The target is an N-acetyltransferase domain-containing protein from Intrasporangiaceae.

Target sequence: MPSESQPLVTPIGPDDREWVANILVQEWTSTAVARRGELVEAAGLPGYVARLGGRPVGLVLVDVRDREYEVVAISTTAQRRGIGRALMERCFAEARATACRRVWLVTTNNNIAAIAFYQHVGMDLQALHRHAVRMSRSLKPTIPLRGATGVAIDHELEFELLLPS

Starting nanobody, numbered sequentially along the chain: QVKLQESGGGLVQPGGSLRLSCASSVPITSLRSMGWYRQAPGKQRELVAGITSGGSTNYADSVKGRFTISRDDAKNTVFLQMNSLTTEDTAVYYCNAKLKWQGEDVEYWGQGTQVTVSS

The predicted pose of the binder on its target:
Amino acid sequence: MPSESQPLVTPIGPDDREWVANILVQEWTSTAVARRGELVEAAGLPGYVARLGGRPVGLVLVDVRDREYEVVAISTTAQRRGIGRALMERCFAEARATACRRVWLVTTNNNIAAIAFYQHVGMDLQALHRHAVRMSRSLKPTIPLRGATGVAIDHELEFELLLPS
Amino acid sequence: QVKLQESGGGLVQPGGSLRLSCASSVPITSLRSMGWYRQAPGKQRELVAGITSGGSTNYADSVKGRFTISRDDAKNTVFLQMNSLTTEDTAVYYCNAKLKWQGEDVEYWGQGTQVTVSS
């Protein structure tokens, strides 16, 4: 017998938009995401919501340009339940179905849990953008100088999953 | 980086009142919570009052009914109204802000403002 409910992952719909905006503000201080020297308004982006028992427990927001499938933001409120993997696997499936060349994303050097997580779901490090957070912080001043462990937040790490053409 | 600046401290007689202000360099609507802590000489820093982004407040038992925390989002400022002060309220008062970033809680502290209650 299944010992736990599996998350249900569905595309973000209009009824989800207020919840998406609230999570972005609560988890990242605003609905804008700063990375690679750009500030991207994320609350209206397409993506997926994960639910357990009807309750939203995770989201992923994506931006697709020129067959490049970017994961702009991913958040879960329930850890160690496979929700992040379920969201990323849905993104991988969509990117394949729409013939994207890769799925890619950026995280920062201090975010050890995310660095491990992206590799566990099959992504690989493509580039280190040294000191890139300095520009991101000038665009979004709430970005801290140091993470919770005291490690400086200073570099952007680009991860990717290359997709067969 | 969030920066916090306290003001409003000073010398006051017992039974008097003071209003502390804490200005934030970023919109306080982007923060999960703000609050006031105090530290008297030789004592540990203790929570005085907190306020969440949703407006919920909490107070230390020793100040309930005498102190009121409030916020003005347009001014990016949090206030502590302190009434019926006693000598036991003498301390350095510190503003605190908390935000979540990448799943982690990050705290910011001001430099503190001295409150002295004496005859």
């Amino acid at each position: 017998m299944p010992s736990e409910s599996q998350p249900l992952v569905t595309p973000i719909g209009p009824d989800d938009r207020e919840w998406v905006a609230n999570i972005l503000v609560q988890e990242w201080t605003s609905t804008a995401v700063a990375r690679r020297g750009e500030l991207v308004e994320a609350a209206g982006l397409p993506g997926y919501v994960a639910r357990l028992g009807g309750r939203p427990v995770g989201l992923v927001l994506v931006d697709v340009r020129d067959r490049e499938y970017e994961v702009v933001a991913i958040s879960t409120t329930a850890q160690r339940r496979g929700i992040g993997r379920a969201l990323m696997e849905r993104c991988f499936a969509e990117a394949r179905a729409t013939a994207c060349r890769r799925v890619w994303l950026v995280t920062t050097n201090n975010n050890i849990a995310a660095i491990a997580f992206y590799q566990h779901v099959g992504m690989d490090l493509q580039a280190l953008h040294r000191h890139a957070v300095r520009m991101s912080r000038s665009l979004k001043p709430t970005i801290p100088l140091r993470g919770a462990t005291g490690v400086a937040i200073d570099h952007e790490l680009e991860f990717e999953l290359l997709l067969p053409s | 980086q969030v920066k916090l600046q306290e003001s409003g401290g000073g010398l006051v007689q017992p039974g008097g009142s003071l209003r502390l202000s804490c200005a934030s360099s970023v919109p306080i609507t982007s923060l999960r919570s703000m609050g006031w802590y105090r530290q008297a000489p030789g004592k540990q820093r203790e929570l005085v009052a907190g306020i969440t982004s949703g407006g919920s407040t909490n107070y230390a038992d020793s100040v309930k009914g005498r102190f009121t925390i409030s916020r003005d989002d347009a001014k990016n400022t949090v206030f502590l109204q302190m009434n019926s002060l006693t000598t036991e309220d003498t301390a350095v008062y510190y503003c605190n802000a908390k935000l979540k970033w990448q799943g982690e809680d990050v705290e910011y502290w001001g430099q503190g403002t001295q409150v002295t209650v004496s005859s």

All structures and binding outcomes described here were computed, and none was measured in an experiment.

## Variant 1: Glu104Tyr/Tyr108Thr

Both mutations fell in the nanobody's CDR3, where Glu104 rested against target Ala148 and Tyr108 grazed target Pro144. Predicted affinity decreased sharply, and the starting design remained the parent sequence. The variant could not be placed reliably on the target, so its contacts offered no explanation, and neither mutation could be singled out.

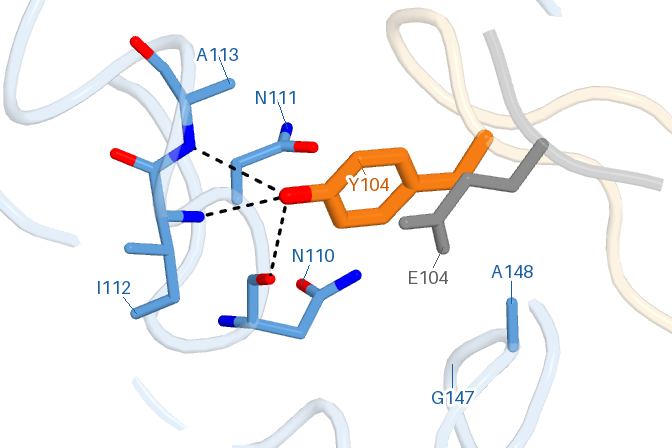
Glu104Tyr near target Asn110, Asn111, Gly147 and Ala148, with the old side chain in gray, the new one in orange and target residues in blue. The close-ups each come from a single predicted structure, whose polar contacts are dashed; only those that persist from model to model count as bonds in the text.

## Variant 2: Val26Tyr/Val106Ala

Val26 in CDR1 and Val106 in CDR3 lay along the same target loop, against Thr142 and Pro144 respectively. The variant was a much poorer predicted binder than the parent sequence, with no dependable binding pose. Tyrosine may have been too bulky at position 26, or alanine too small to cover the proline ring, or both.

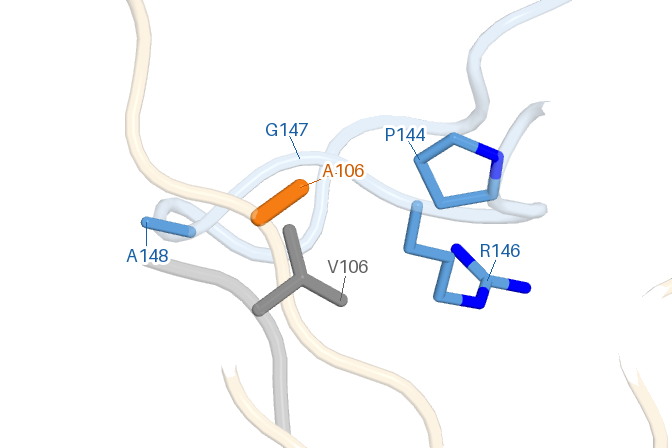
Val106Ala beside target Pro144, Arg146, Gly147 and Ala148.

## Variant 3: Trp101His

Trp101 in CDR3 spanned two parts of the target, touching Trp28 and Thr29 on one side and Lys140, Ile143 and Pro144 on the other. With histidine there, predicted affinity was essentially unchanged, and the mutation was not kept.

The smaller ring retained only Ile143 and Pro144. Binder Ser30 lost target Thr29, and binder Lys100 lost its salt bridge to target Glu27. Meanwhile, binder Gln1 gained a backbone hydrogen bond to target Ile143, and binder Val26 and Leu99 reached target Pro141 and Thr142 respectively. A closer fit along this loop may have offset the losses.

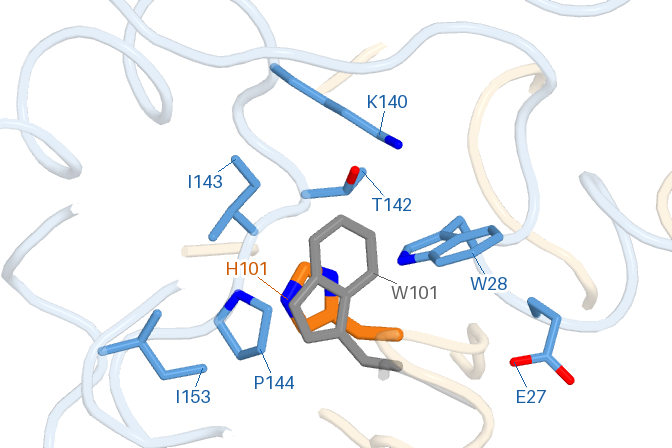
Trp101His among target Trp28, Lys140, Ile143 and Pro144.

## Variant 4: Ser30Ile/Trp101Ile

Isoleucine replaced both CDR1 Ser30, which touched target Thr29, and Trp101, which lay between target Trp28 and the Ile143–Pro144 loop. The pair was predicted to weaken binding greatly and was discarded. No trustworthy pose emerged. A branched aliphatic chain may be a poor substitute for a flat ring at position 101, although added bulk at position 30 could also have contributed.

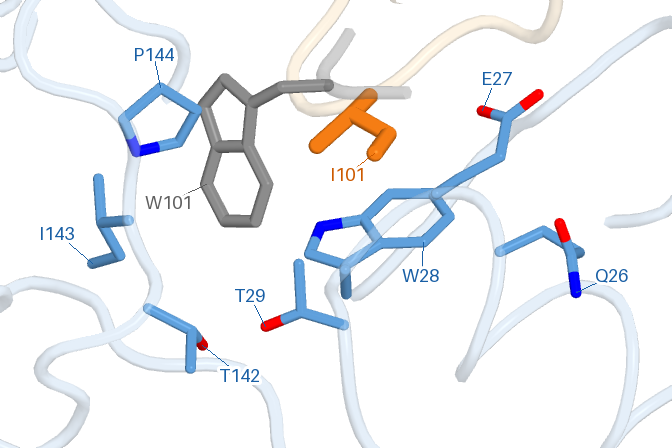
Trp101Ile with target Trp28, Thr29, Ile143 and Pro144.

## Variant 5: Lys100Asn/Trp101Tyr

In CDR3, Lys100 packed against target Glu27 and formed a salt bridge with it, next door to the broad contact made by Trp101. This variant ranked about level with the parent sequence, which stayed in place.

Asn100 only skimmed target residues Gln26 to Thr29. Tyr101 kept target Trp28, Ile143 and Pro144 and added Ile153, while giving up Thr29 and Lys140. The result suggested that another aromatic ring could serve at position 101 and that the salt bridge was dispensable in this setting.

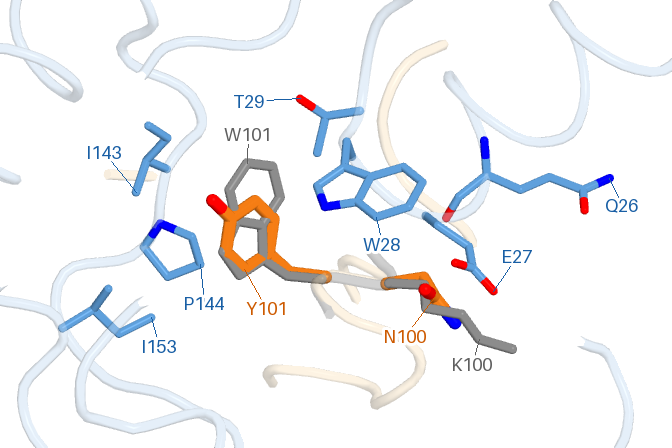
Lys100Asn/Trp101Tyr near target Glu27, Trp28, Ile143, Pro144 and Ile153.

## Variant 6: Arg32Pro/Tyr108His

These binder residues sat at the edge of the interface, with CDR1 Arg32 just reaching target Gln26 and Tyr108 just reaching target Pro144. The mutations made little difference to predicted binding and were not carried forward.

Pro32 had no persistent target contact, and His108 still brushed Pro144. Binder Lys100 lost its hold on target Glu27, while binder Gln1 gained a backbone hydrogen bond to target Ile143 and binder Val26 met target Pro141. These shifts may have cancelled out.

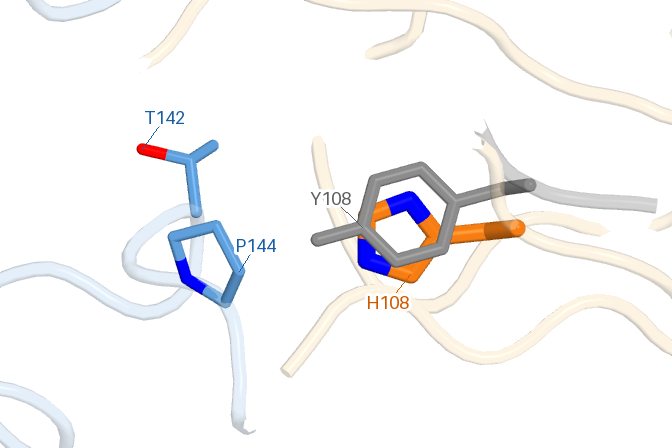
Tyr108His beside target Thr142 and Pro144.

## Variant 7: Thr29Ala/Arg32Lys

The binder's own Thr29, in CDR1, made glancing contact with target Val25, as Arg32 did with target Gln26. Predicted affinity held steady, and the parent sequence was retained. Ala29 remained at the fringe of Val25, and Lys32 found no lasting partner. Neither original side chain seemed to contribute much to the interface.

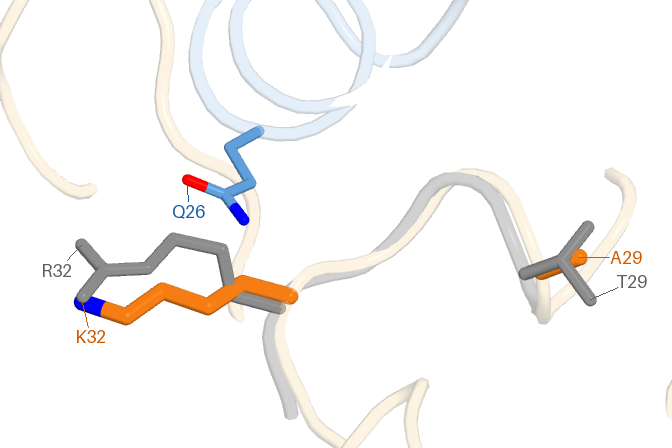
Binder mutations Thr29Ala/Arg32Lys with target Gln26.

## Variant 8: Leu99Met/Trp101Leu

CDR3 Leu99 leaned on target Thr29, which Trp101 also touched along with target Trp28, Lys140, Ile143 and Pro144. The double mutant ranked far worse than the parent sequence and had no reliable pose. Both replacements were hydrophobic, so hydrophobicity alone appeared insufficient. Loss of the ring at position 101 was a plausible cause, but the flexible methionine could not be ruled out.

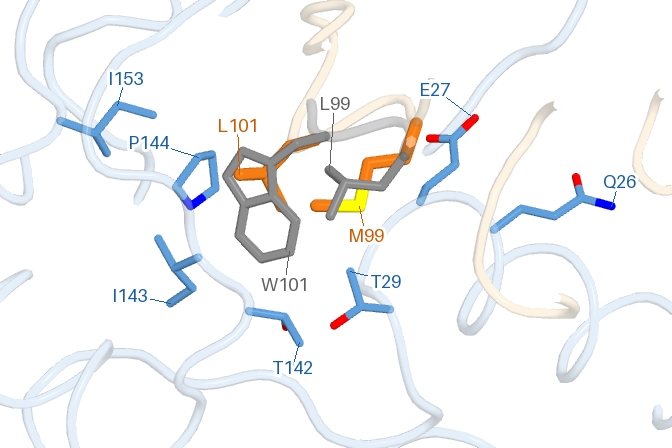
Leu99Met/Trp101Leu near target Thr29, Thr142, Ile143 and Pro144.

## Variant 9: Arg32Lys/Gln102Arg

Here the mutation of peripheral Arg32, near target Gln26, accompanied one at CDR3 Gln102, which hydrogen-bonded to target Thr108 and Asn110 and packed against Asn111. The variant was neither a better nor a poorer predicted binder, and it was set aside.

Lys32 again made no stable contact. Arg102 lay against target Trp28, donated a hydrogen bond to the backbone of target Val106, and used its own backbone to bond with target Glu27 and Asn111. Binder Trp101 traded target Lys140 for Ile153, and binder Glu104 left target Ala148. A long polar side chain apparently could build an alternative network here.

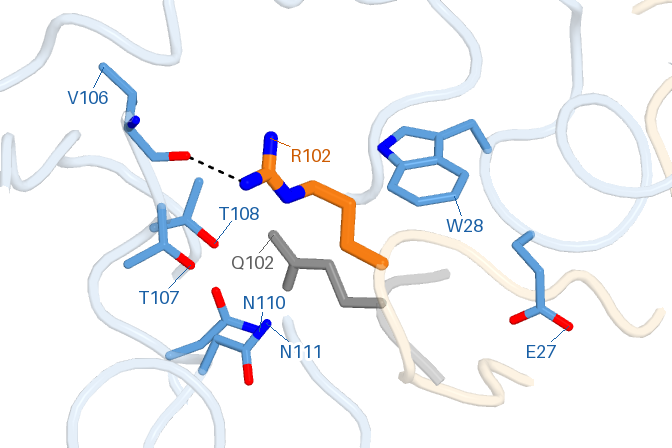
Gln102Arg among target Glu27, Trp28, Val106, Thr108, Asn110 and Asn111.

## Variant 10: Leu99Arg

This single mutation put a long, charged side chain where binder Leu99 had packed against target Thr29. It was predicted to diminish binding and was rejected. The pose was too uncertain to reveal new contacts, but arginine probably fitted poorly in a space suited to compact, nonpolar leucine.

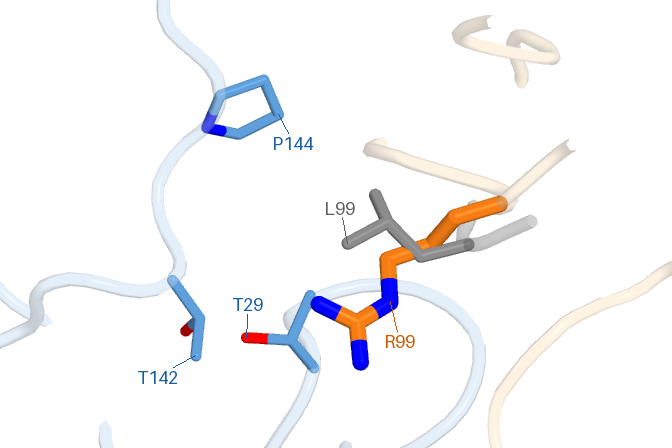
Leu99Arg near target Thr29, Thr142 and Pro144.

## Variant 11: Trp101Glu/Gln102Val

These mutations removed both the binder's ring against target Trp28, Ile143 and Pro144 and its amide bonded to target Thr108 and Asn110. A large decrease in predicted affinity followed, leaving the parent sequence unchanged. No binding pose could be trusted. Glutamate would bring charge to a largely nonpolar patch, and valine cannot make side-chain hydrogen bonds, so either could have been responsible.

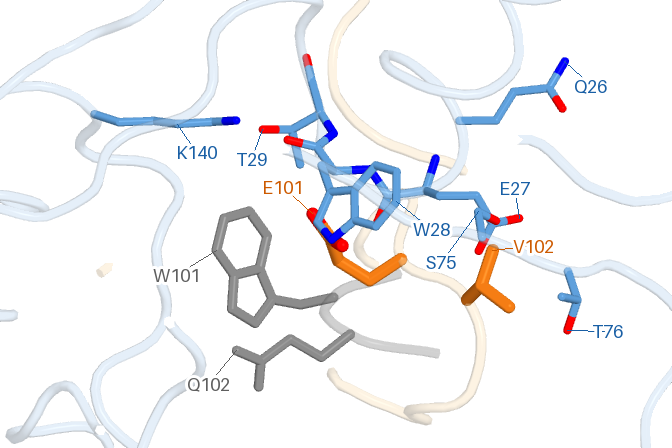
Trp101Glu/Gln102Val laid onto the parent sequence's pose, near target Glu27, Trp28, Thr29 and Lys140.

## Variant 12: Gln102Thr

Binder Gln102, the partner of target Thr108, Asn110 and Asn111, was changed on its own to a shorter polar residue. The variant ranked much worse, yielded no credible pose and was dropped. Because arginine had been tolerated here, length seemed to matter as well as polarity. Threonine probably could not reach its partners, and its branching near the backbone, shared with valine, may have strained the loop.

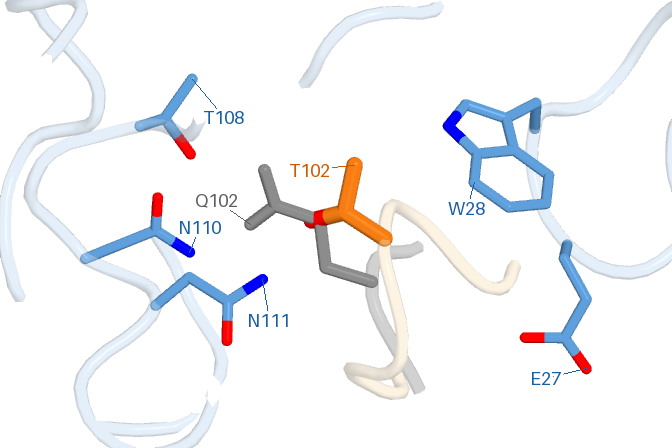
Gln102Thr with target Trp28, Thr108, Asn110 and Asn111.

## Variant 13: Ser30Gly/Ser53Arg

Ser30 in CDR1 touched target Thr29, whereas Ser53 in CDR2 had no regular contact with the target. Together, the mutations were predicted to boost binding substantially, and this variant became the parent sequence.

Arg53 now packed against Val25 in the target helix, Gly30 only brushed target Val25 and Thr29, and binder Val26 gained target Pro141. Arginine's long side chain may have bridged a gap that serine could not, while glycine may have let CDR1 settle more comfortably. Their separate contributions were not tested.

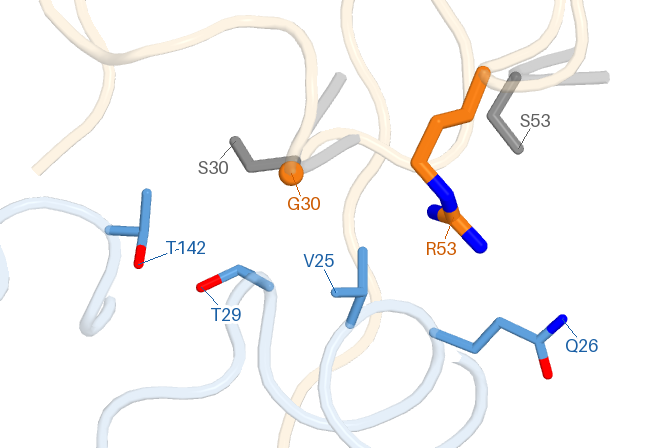
Ser30Gly/Ser53Arg near target Val25, Gln26, Thr29 and Thr142.

## Variant 14: Val106Ile

In the new parent sequence, binder Val106 still sat against target Pro144. Lengthening it to isoleucine increased predicted affinity, and the mutation was carried forward.

Ile106 preserved the proline contact, and binder Gln1 gained a hydrogen bond to the backbone of target Leu145. The extra carbon probably filled the space beside this loop more fully. That would also fit the poor predicted binding of the earlier double mutant containing Val106Ala.

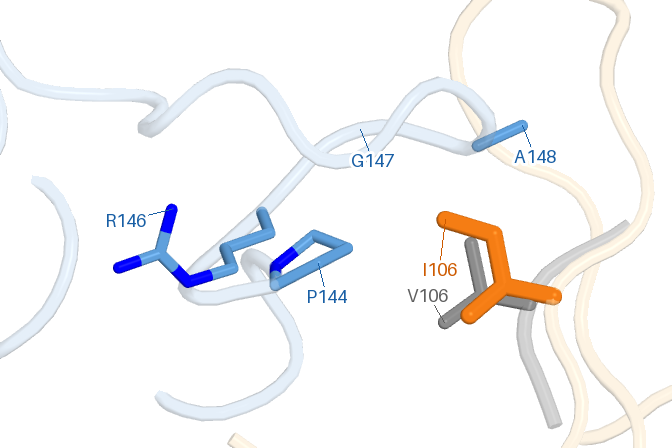
Val106Ile beside target Pro144, Arg146, Gly147 and Ala148.

## Variant 15: Lys100Arg/Asp105Glu

Both CDR3 mutations preserved charge. Lys100 had been paired with target Glu27, and Asp105 had only grazed target Ala148. The variant was a better predicted binder and took over as the parent sequence.

Arg100 maintained the packing and salt bridge with Glu27, Glu105 stayed at the margin of Ala148, and binder Ile106 now packed against Ala148 as well. Arginine's broad charged group may have suited the glutamate, or CDR3 may have shifted closer to the target loop. The gain could not be assigned to either mutation alone.

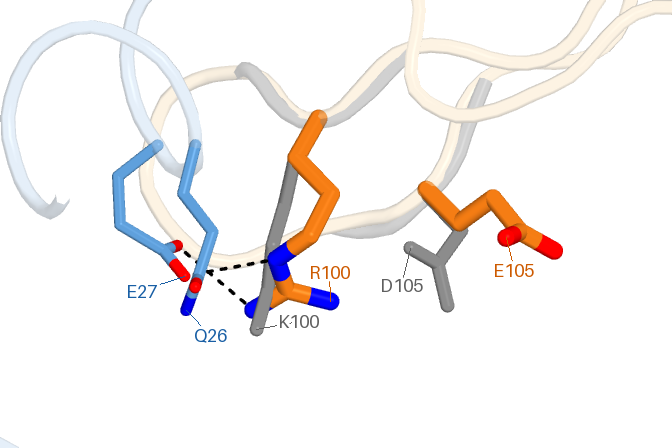
Lys100Arg/Asp105Glu with target Gln26 and Glu27.

## Variant 16: Leu99Ala

Binder Leu99, still against target Thr29, was trimmed to alanine. Predicted affinity fell steeply, so leucine was retained.

Ala99 scarcely reached Thr29. Binder Gln1 lost its hydrogen bonds to the backbone of target Ile143 and Leu145, and binder Arg53 left target Val25. New contacts from binder Val2 and Tyr108 to target Thr142, and from binder Trp101 to target Ile153, did not compensate. Leucine's size and shape probably helped seat the whole nanobody, consistent with the poorer predictions for the arginine and methionine variants.

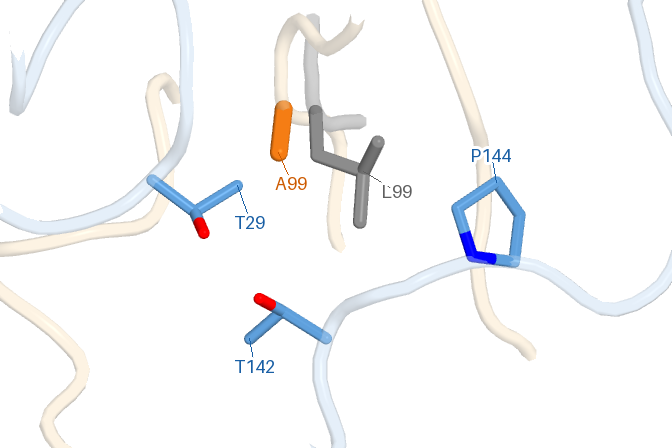
Leu99Ala near target Thr29, Thr142 and Pro144.

## Variant 17: Arg100Gly/Tyr108Gln

Binder Arg100 formed the salt bridge to target Glu27, while binder Tyr108 lightly touched target Pro144. The variant ranked worse than the parent sequence and was not adopted.

Gly100 made only faint contact with target Gln26, Glu27 and Trp28, Gln108 had no steady partner, and binder Val26 lost target Pro141. Binder Arg32 took over the salt bridge to Glu27, and binder Gln102 and Glu104 gained hydrogen bonds to the backbone of target Glu27 and Ala148 respectively. Earlier variants had lost the position 100 salt bridge at no net cost, so a more flexible CDR3 or the missing ring at position 108 may have mattered too.

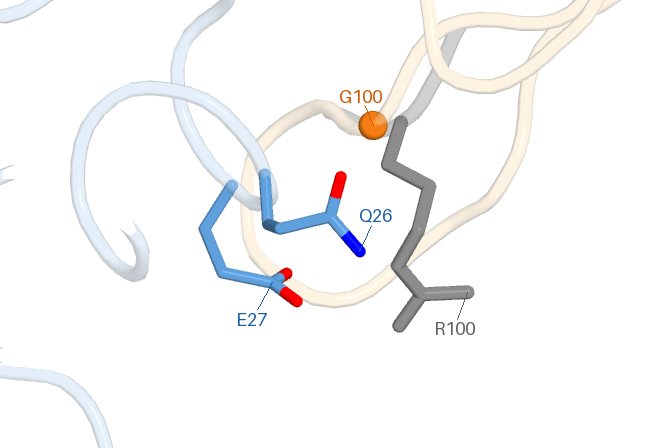
Arg100Gly beside target Gln26 and Glu27.

## The final design

The best design was variant 15, carrying Ser30Gly/Ser53Arg/Lys100Arg/Asp105Glu/Val106Ile. It ranked far better than the starting nanobody, and its interface was predicted with confidence.

Final sequence: QVKLQESGGGLVQPGGSLRLSCASSVPITGLRSMGWYRQAPGKQRELVAGITRGGSTNYADSVKGRFTISRDDAKNTVFLQMNSLTTEDTAVYYCNAKLRWQGEEIEYWGQGTQVTVSS

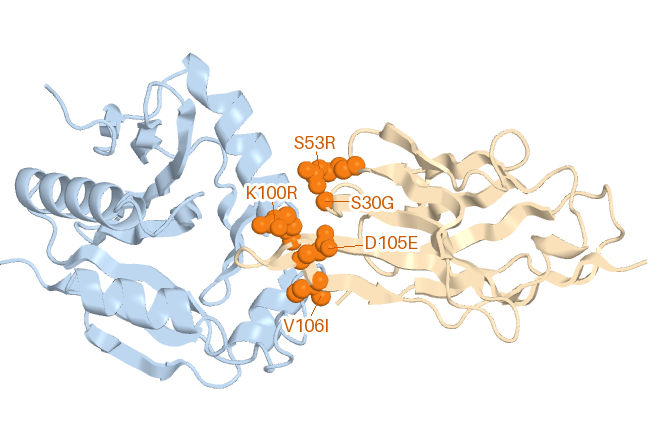
The final complex, with the target in pale blue, the binder in pale orange and side chains that differ from the start as orange spheres.

## What the predictions favor

CDR3 carried most of the modelled interface. The predictions favor leucine at binder position 99 against target Thr29, an aromatic ring at 101 against target Ile143 and Pro144, and a long polar side chain at 102 reaching toward target Thr108, Asn110 and Asn111. Isoleucine is preferred to valine at binder position 106, where it covered target Pro144, Gly147 and Ala148.

Around this core, the predictions favor binder Arg53 against target Val25 together with Gly30, and binder Arg100 against target Glu27 together with Glu105. Binder Gln1 and Val26 lined the target's Pro141–Leu145 loop, while binder positions 29 and 32 tolerated the changes tried.

The clearest things to avoid are alanine or arginine at binder position 99 and a short, branched side chain at 102. Non-aromatic residues at 101 also look unfavorable, although they were tested only alongside other mutations.